# Designing a minibinder against YoeB

The target was the putative mRNA interferase YoeB from *Cruoricaptor ignavus*, or possibly one domain of it. The site combined a strand available for backbone pairing with neighbouring helices bearing hydrophobic and charged side chains.

Target sequence: MGQYFIEYSKRAAKDLKSLSTSSSPAIKKKIENLLEELENHPRKGIGSPERLKYYNGEIYSRTINKKDRLVYEILESEKVIIVVQFLGHYDDK

Starting binder, 64 residues: QEEAEEILEAMAEAPEAMEELEEAMEDLFPNDRPHLVYHLYPVYKNGKRTVNFRIRLRRSRLLQ

Modelled complex:
């Protein structure tokens, strides 16, 4: 078991359902690997982790594919990773 | 009084979100059996306190 617990927001649950039905096996495997990394080393790894500076809190983004980003917040004191969304703001409106 | 309404709202929405997450997890991780729980928590936004939920995956898998 990793060092962090993952929790999902309402949006993240909906986004993940969308990705699970629309994504290739390779992308699904990447998502699995991303989530495993969050449990163990949430600040580095695949997907080019980038700290988002425009929001309060320790928030990162990682690339899933050309369109979609995993966005999550680290609550270090609680050892919790909150997955905020899987479909980025790339839908732009 | 408004707190009770927000709690009831979150409790009504949580089962639907959990079902979506369960379906996604079964598709993404076909060899796992997800066990999900949710927690209510306060959220402070625009000077107002609301109640929301987060869904945690509780695994029973052996990782030894």
């Amino acid at each position: 078991m990793g060092q962090y617990f993952i929790e999902y927001s309402k949006r993240a649950a909906k986004d993940l359902k969308s990705l699970s039905t629309s994504s290739s096996p390779a992308i699904k495997k990447k998502i699995e690997n991303l989530l495993e990394e969050l449990e163990n080393h949430p600040r580095k790894g695949i997907g080019s982790p980038e700290r988002l500076k425009y929001y309060n809190g320790e928030i990162y983004s990682r690339t899933i594919n050309k369109k979609d980003r995993l966005v999550y917040e680290i609550l270090e004191s609680e050892k919790v990773i909150i997955v905020v969304q899987f479909l980025g703001h790339y839908d732009d409106k | 009084q408004e707190e009770a309404e927000e709690i009831l709202e979150a409790m009504a929405e949580a089962p639907e979100a959990m079902e979506e997450l369960e379906e996604a997890m079964e598709d993404l991780f076909p060899n796992d059996r997800p066990h999900l729980v949710y927690h209510l928590y306060p959220v402070y936004k625009n000077g107002k306190r609301t109640v929301n939920f987060r869904i945690r995956l509780r695994r029973s898998r052996l990782l030894q």

The binder met the site with its first helix, the following loop and its second strand. Each step changed binder residues in the running best and was compared with it. All structures and binding outcomes were computer predictions, not measurements.

## Step 1: histidine in place of Phe53, glutamate in place of Arg59

The predicted binding outlook for this pair was strongly negative. Phe53 had rested against target Lys10, and Arg59 had grazed target Glu39. The variant could not be placed reliably. Repulsion between the new glutamate and Glu39 was plausible, but so was a cost from losing the phenyl ring.

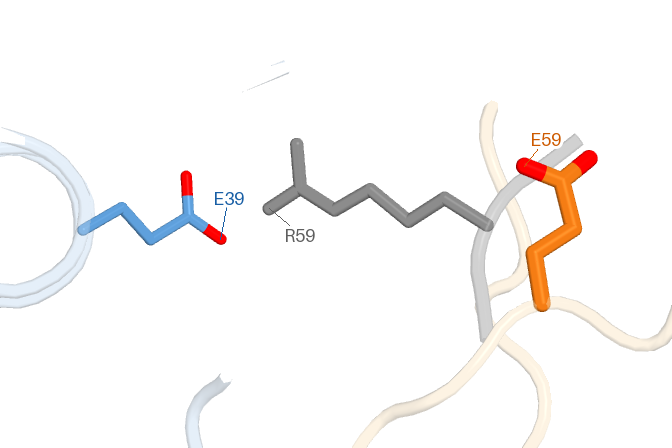
Glutamate (orange) in place of Arg59 (gray), overlaid on the earlier pose, with target Glu39 (blue). Only one of the repeated predictions is pictured each time, with dashes for its possible hydrogen bonds; only those that persist from model to model count as bonds in the text.

## Step 2: methionine in place of Ala24, valine in place of Met25

Predicted binding by this variant trailed far behind that of the running best. Ala24 had nestled against target Leu16 and Lys17, and Met25 against target Tyr8 and Leu16. No dependable complex emerged. Methionine may have crowded the alanine's space, while valine, branched near the backbone, generally suits helices poorly.

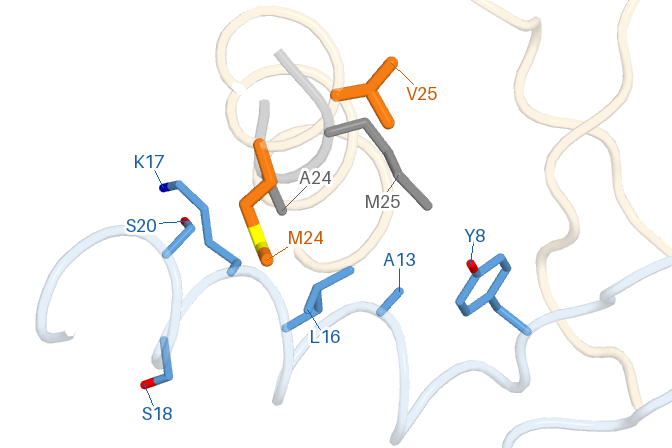
Methionine in place of Ala24 and valine in place of Met25, overlaid on the earlier pose near target Tyr8, Leu16 and Lys17.

## Step 3: alanine in place of Phe29, tyrosine in place of Arg59

By the model's reckoning, this variant was a far weaker binder, and its position was uncertain. From the loop, Phe29 had covered target Glu32 and Leu35. Alanine probably could not reach that surface, although the tyrosine may also have contributed.

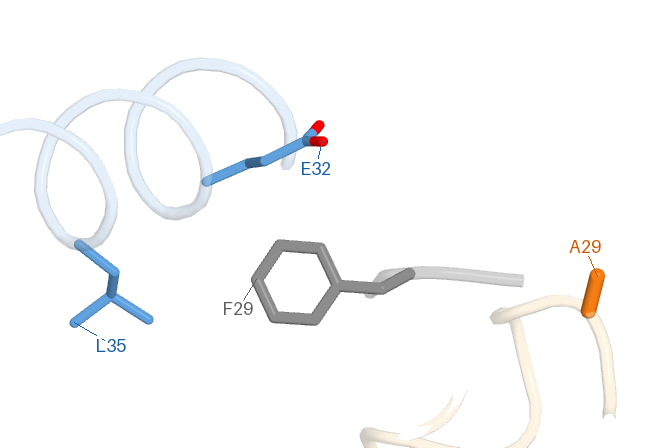
Alanine in place of Phe29, overlaid on the earlier pose, with target Glu32 and Leu35.

## Step 4: leucine in place of Met25, valine in place of Arg58

What these changes produced was tighter predicted binding, and both were carried forward. Leu25 kept the contact with target Leu16 but gave up target Tyr8, and binder Leu28 lost touch with target Ser20. Neither residue at position 58 made a lasting contact. The contacts thus did not explain the gain, though leucine's preference for helices and valine's for strands may have steadied the binder.

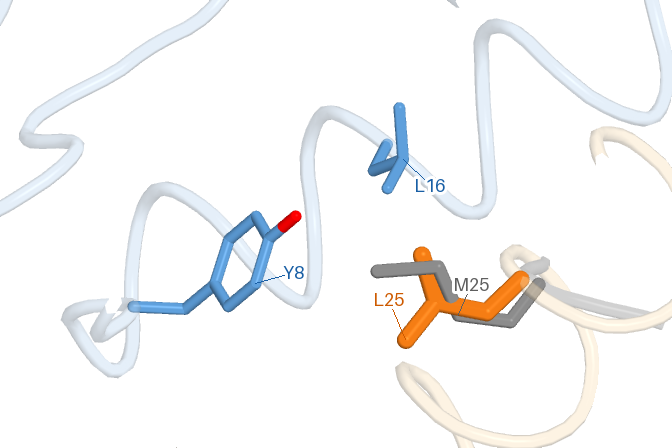
Leucine in place of Met25, with target Tyr8 and Leu16.

## Step 5: glutamate in place of both Leu21 and Leu28

Introducing these glutamates greatly lowered the predicted affinity. On the binder's helix, Leu21 had lain against target Tyr8 and Ala13, and Leu28 against target Leu16, Lys28 and Ile31. The binder now sat differently, with neither glutamate engaged, probably because burying charge against a largely hydrophobic patch is costly.

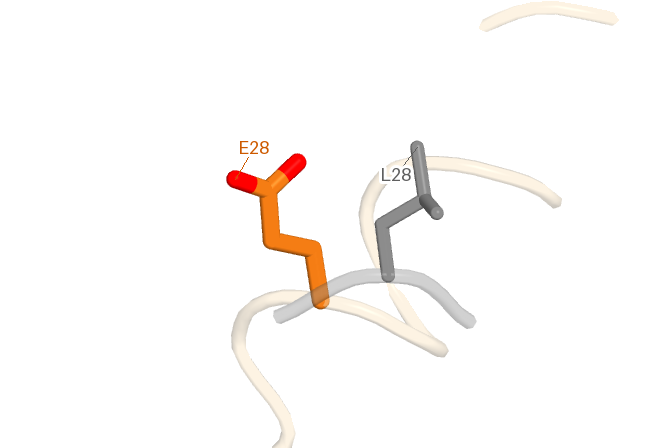
Glutamate in place of Leu28, with the old binder overlaid on the new pose and no target residue close enough to draw.

## Step 6: serine in place of Ala24, isoleucine in place of Leu25, tryptophan in place of Phe29

The computed outlook for this trio was strongly negative, with no trustworthy placement. Ala24 and Leu25 had both met target Leu16, while Phe29 had met target Glu32 and Leu35. Serine's polarity, isoleucine's branching or tryptophan's bulk could each have spoiled the fit.

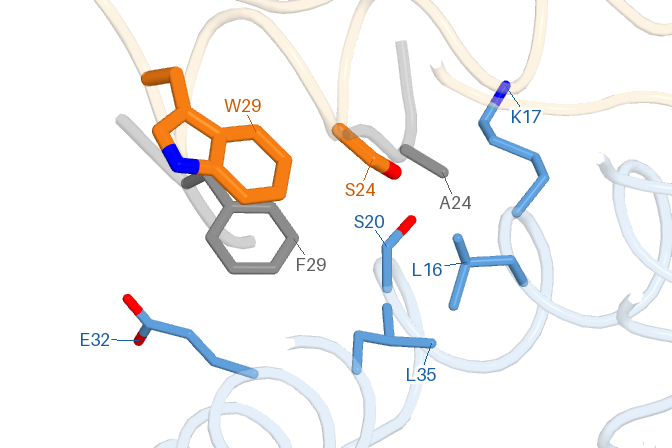
Serine in place of Ala24 and tryptophan in place of Phe29, overlaid on the earlier pose near target Leu16, Lys17, Glu32 and Leu35.

## Step 7: aspartate in place of Glu13, lysine in place of Arg56

Modelled binding by this variant fell far short of the running best. Glu13 on the helix had formed a salt bridge with target Lys10. Arg56 on the strand had bridged to target Glu7 and leaned on target Phe5. Both charges were preserved, yet no reliable complex resulted, suggesting that side-chain shape or aspartate's poorer fit to helices mattered.

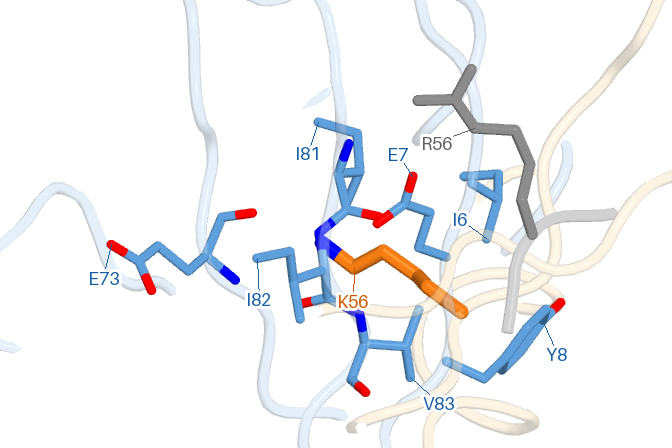
Lysine in place of Arg56, overlaid on the earlier pose near target Ile6, Glu7, Tyr8 and Ile82.

## Step 8: tryptophan in place of Phe53, glutamine in place of Arg54

The model rated this variant a much weaker binder and could not position it with confidence. Arg54 had touched target Ile82 and formed a salt bridge with target Glu7, which neutral glutamine could not reproduce. Tryptophan may also have been too large beside target Lys10; the two effects were not separated.

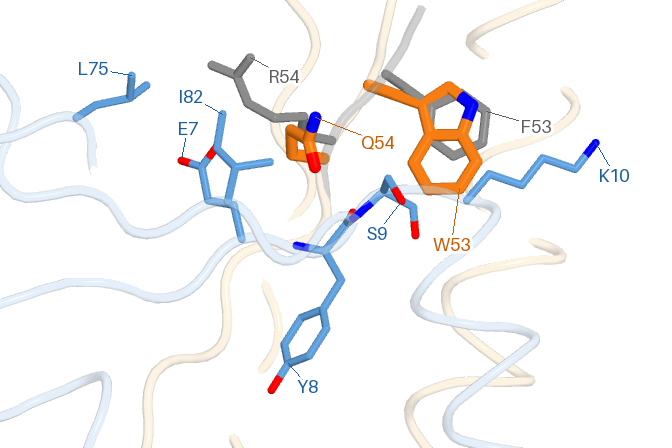
Tryptophan in place of Phe53 and glutamine in place of Arg54, near target Glu7, Lys10 and Ile82.

## Step 9: glutamine in place of Glu13, glutamate in place of Asp27

These changes left predicted binding about the same and were not kept. Gln13 replaced the salt bridge to target Lys10 with a hydrogen bond. Glu27, like the aspartate, touched target Ser20 and paired with target Lys28. Elsewhere, binder Arg59 lost the salt bridge it made to target Glu39 in the running best.

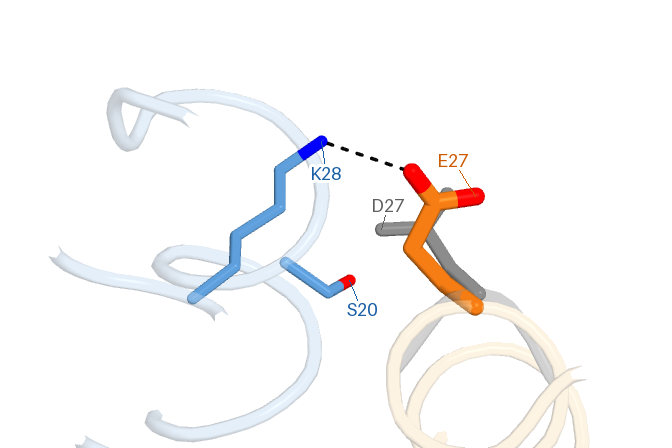
Glutamate in place of Asp27, with target Ser20 and Lys28.

## Step 10: valine in place of Ala24, asparagine in place of Leu25, alanine in place of Leu28

Introducing these changes sharply lowered the computed affinity and left the binder's placement unresolved. All three original helix residues had gathered around target Leu16. A branched valine, a polar asparagine and a short alanine probably disrupted that hydrophobic cluster, though none could be singled out.

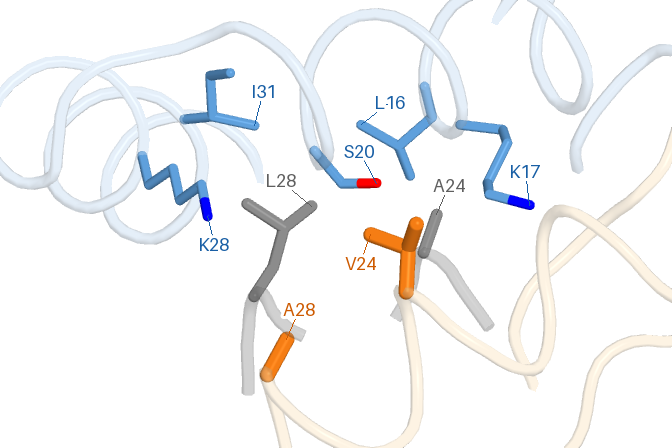
Valine in place of Ala24 and alanine in place of Leu28, overlaid on the earlier pose near target Leu16, Lys17, Lys28 and Ile31.

## Step 11: histidine in place of Leu25, leucine in place of Arg59

The predicted outlook for this pair was negative. Whereas Leu25 had pressed against target Leu16, the more polar histidine only brushed target Tyr8. Leu59 gave up the salt bridge to target Glu39 and found no steady partner. Either loss could have mattered.

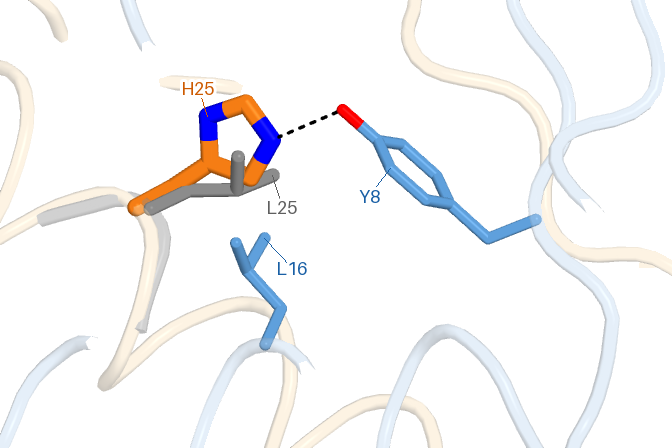
Histidine in place of Leu25, with target Tyr8 and Leu16.

## Step 12: leucine in place of Glu20, alanine in place of Leu57

Predicted binding by this variant surpassed that of the running best, and both changes were kept. On the helix, Glu20 had touched target Lys17, and Leu20 reached target Lys14 as well. Lysine's long hydrocarbon stem can make a good partner for leucine.

On the strand, Ala57 retained the backbone hydrogen bond to target Ile6 and added contact with target Tyr8, while binder Val58 settled against target Phe5. The smaller side chain may have let the strands fit more closely, but neither change was tested alone.

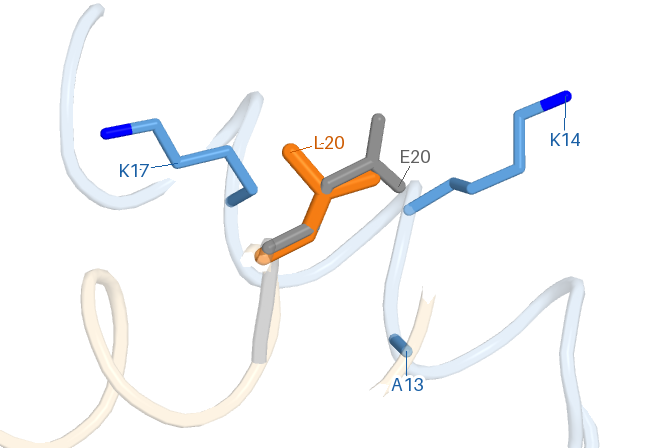
Leucine in place of Glu20, with target Ala13, Lys14 and Lys17.

## Step 13: phenylalanine in place of His35, leucine in place of Arg59

By the model's reckoning, this variant bound about as well as the running best, which was retained. Position 35, on the first strand, had no steady target contact either way. Leu59 again lost the bridge to target Glu39. Its tolerance here suggested that histidine had caused the decline in step 11, although the backgrounds differed.

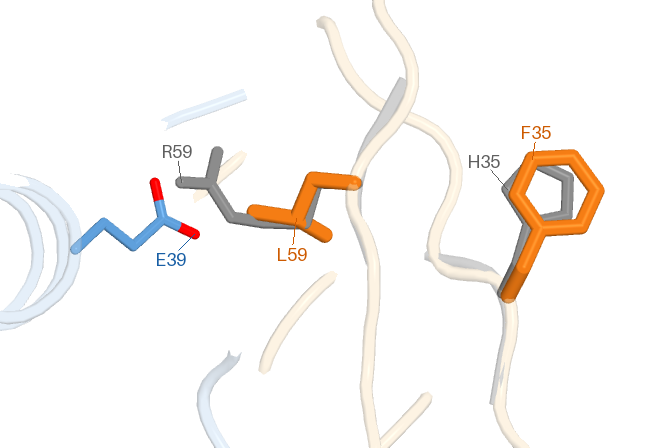
Phenylalanine in place of His35 and leucine in place of Arg59, with target Glu39.

## Step 14: glutamate in place of Pro15, arginine in place of Tyr44, valine in place of Ser60

What this trio produced was tighter modelled binding, and all three were carried forward. None of these positions held a target contact before or after, so the contacts offered no explanation. Removing proline from the helix or adding valine to the second strand may have stabilized the fold, and Arg44 on the first strand may also have contributed.

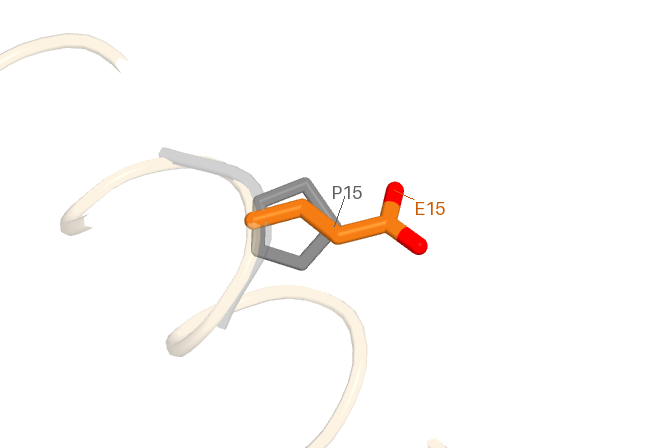
Glutamate in place of Pro15, with no target residue near enough to draw.

## Step 15: alanine in place of Leu28, asparagine in place of Arg59

Introducing this pair greatly reduced the predicted affinity. Ala28 lost the leucine's contacts with target Leu16 and Lys28, and Asn59 merely grazed target Glu39. Binder Asp27 also parted from target Ser20 and Lys28, and binder Ala57 from target Tyr8. Since step 13 had tolerated the loss of Arg59, shortening Leu28 was the likelier cause.

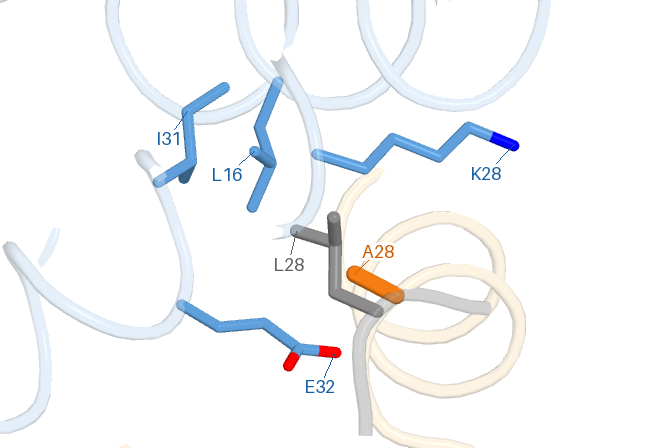
Alanine in place of Leu28, with target Leu16, Lys28, Ile31 and Glu32.

## Step 16: glutamine in place of Glu13, lysine in place of Arg56

The predicted outlook for this pair was neutral, and neither change was kept. Gln13 again hydrogen-bonded to target Lys10. Lys56 stayed against target Phe5 and Glu7 but lost the salt bridge. This pointed to aspartate as the problem in step 7, unless the intervening changes had made the binder more forgiving.

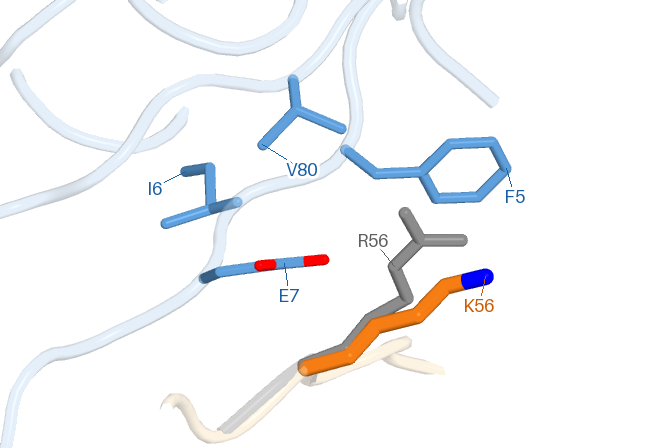
Lysine in place of Arg56, with target Phe5, Ile6, Glu7 and Val80.

## The final design

The overall best came from step 14 and included the changes from steps 4 and 12. Its predicted binding was far better than that of the start, and its interface was modelled with confidence.

Final sequence: QEEAEEILEAMAEAEEAMELLEEALEDLFPNDRPHLVYHLYPVRKNGKRTVNFRIRAVRVRLLQ

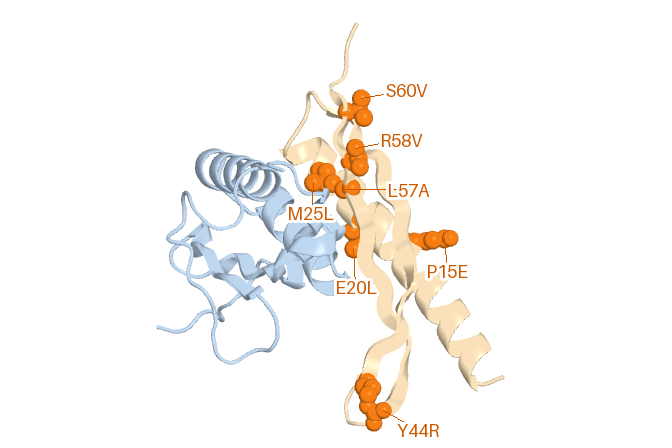
The final complex, with the target pale blue, the binder pale orange and side chains that differ from the start as orange spheres.

## What this target wanted from a binder

The predictions favored a hydrophobic helix face, with binder Leu21, a small Ala24, Leu25 and Leu28 covering the patch around target Tyr8 and Leu16. Binder Phe29 extended it to target Leu35, and Leu20 lay against target Lys17. At the rim, binder Glu23 and Asp27 paired with target Lys17 and Lys28. Glutamate was tolerated at binder position 27, and glutamine at 13.

Along the binder's strand, they favored backbone pairing of Ile55 and a small Ala57 with target Tyr8 and Ile6. Around these, Phe53 met target Lys10, Val58 met target Phe5, and basic residues at 54 and 56 faced target Glu7. The salt bridges from positions 13, 56 and 59 appeared dispensable. Away from the interface, residues suited to their helix or strand may have helped.

The predictions disfavored variants that put charged or polar residues into the hydrophobic face, enlarged Ala24, shortened Leu28, or replaced Phe29, Phe53 or Arg54. These changes always came with others, so each position's share remained an inference.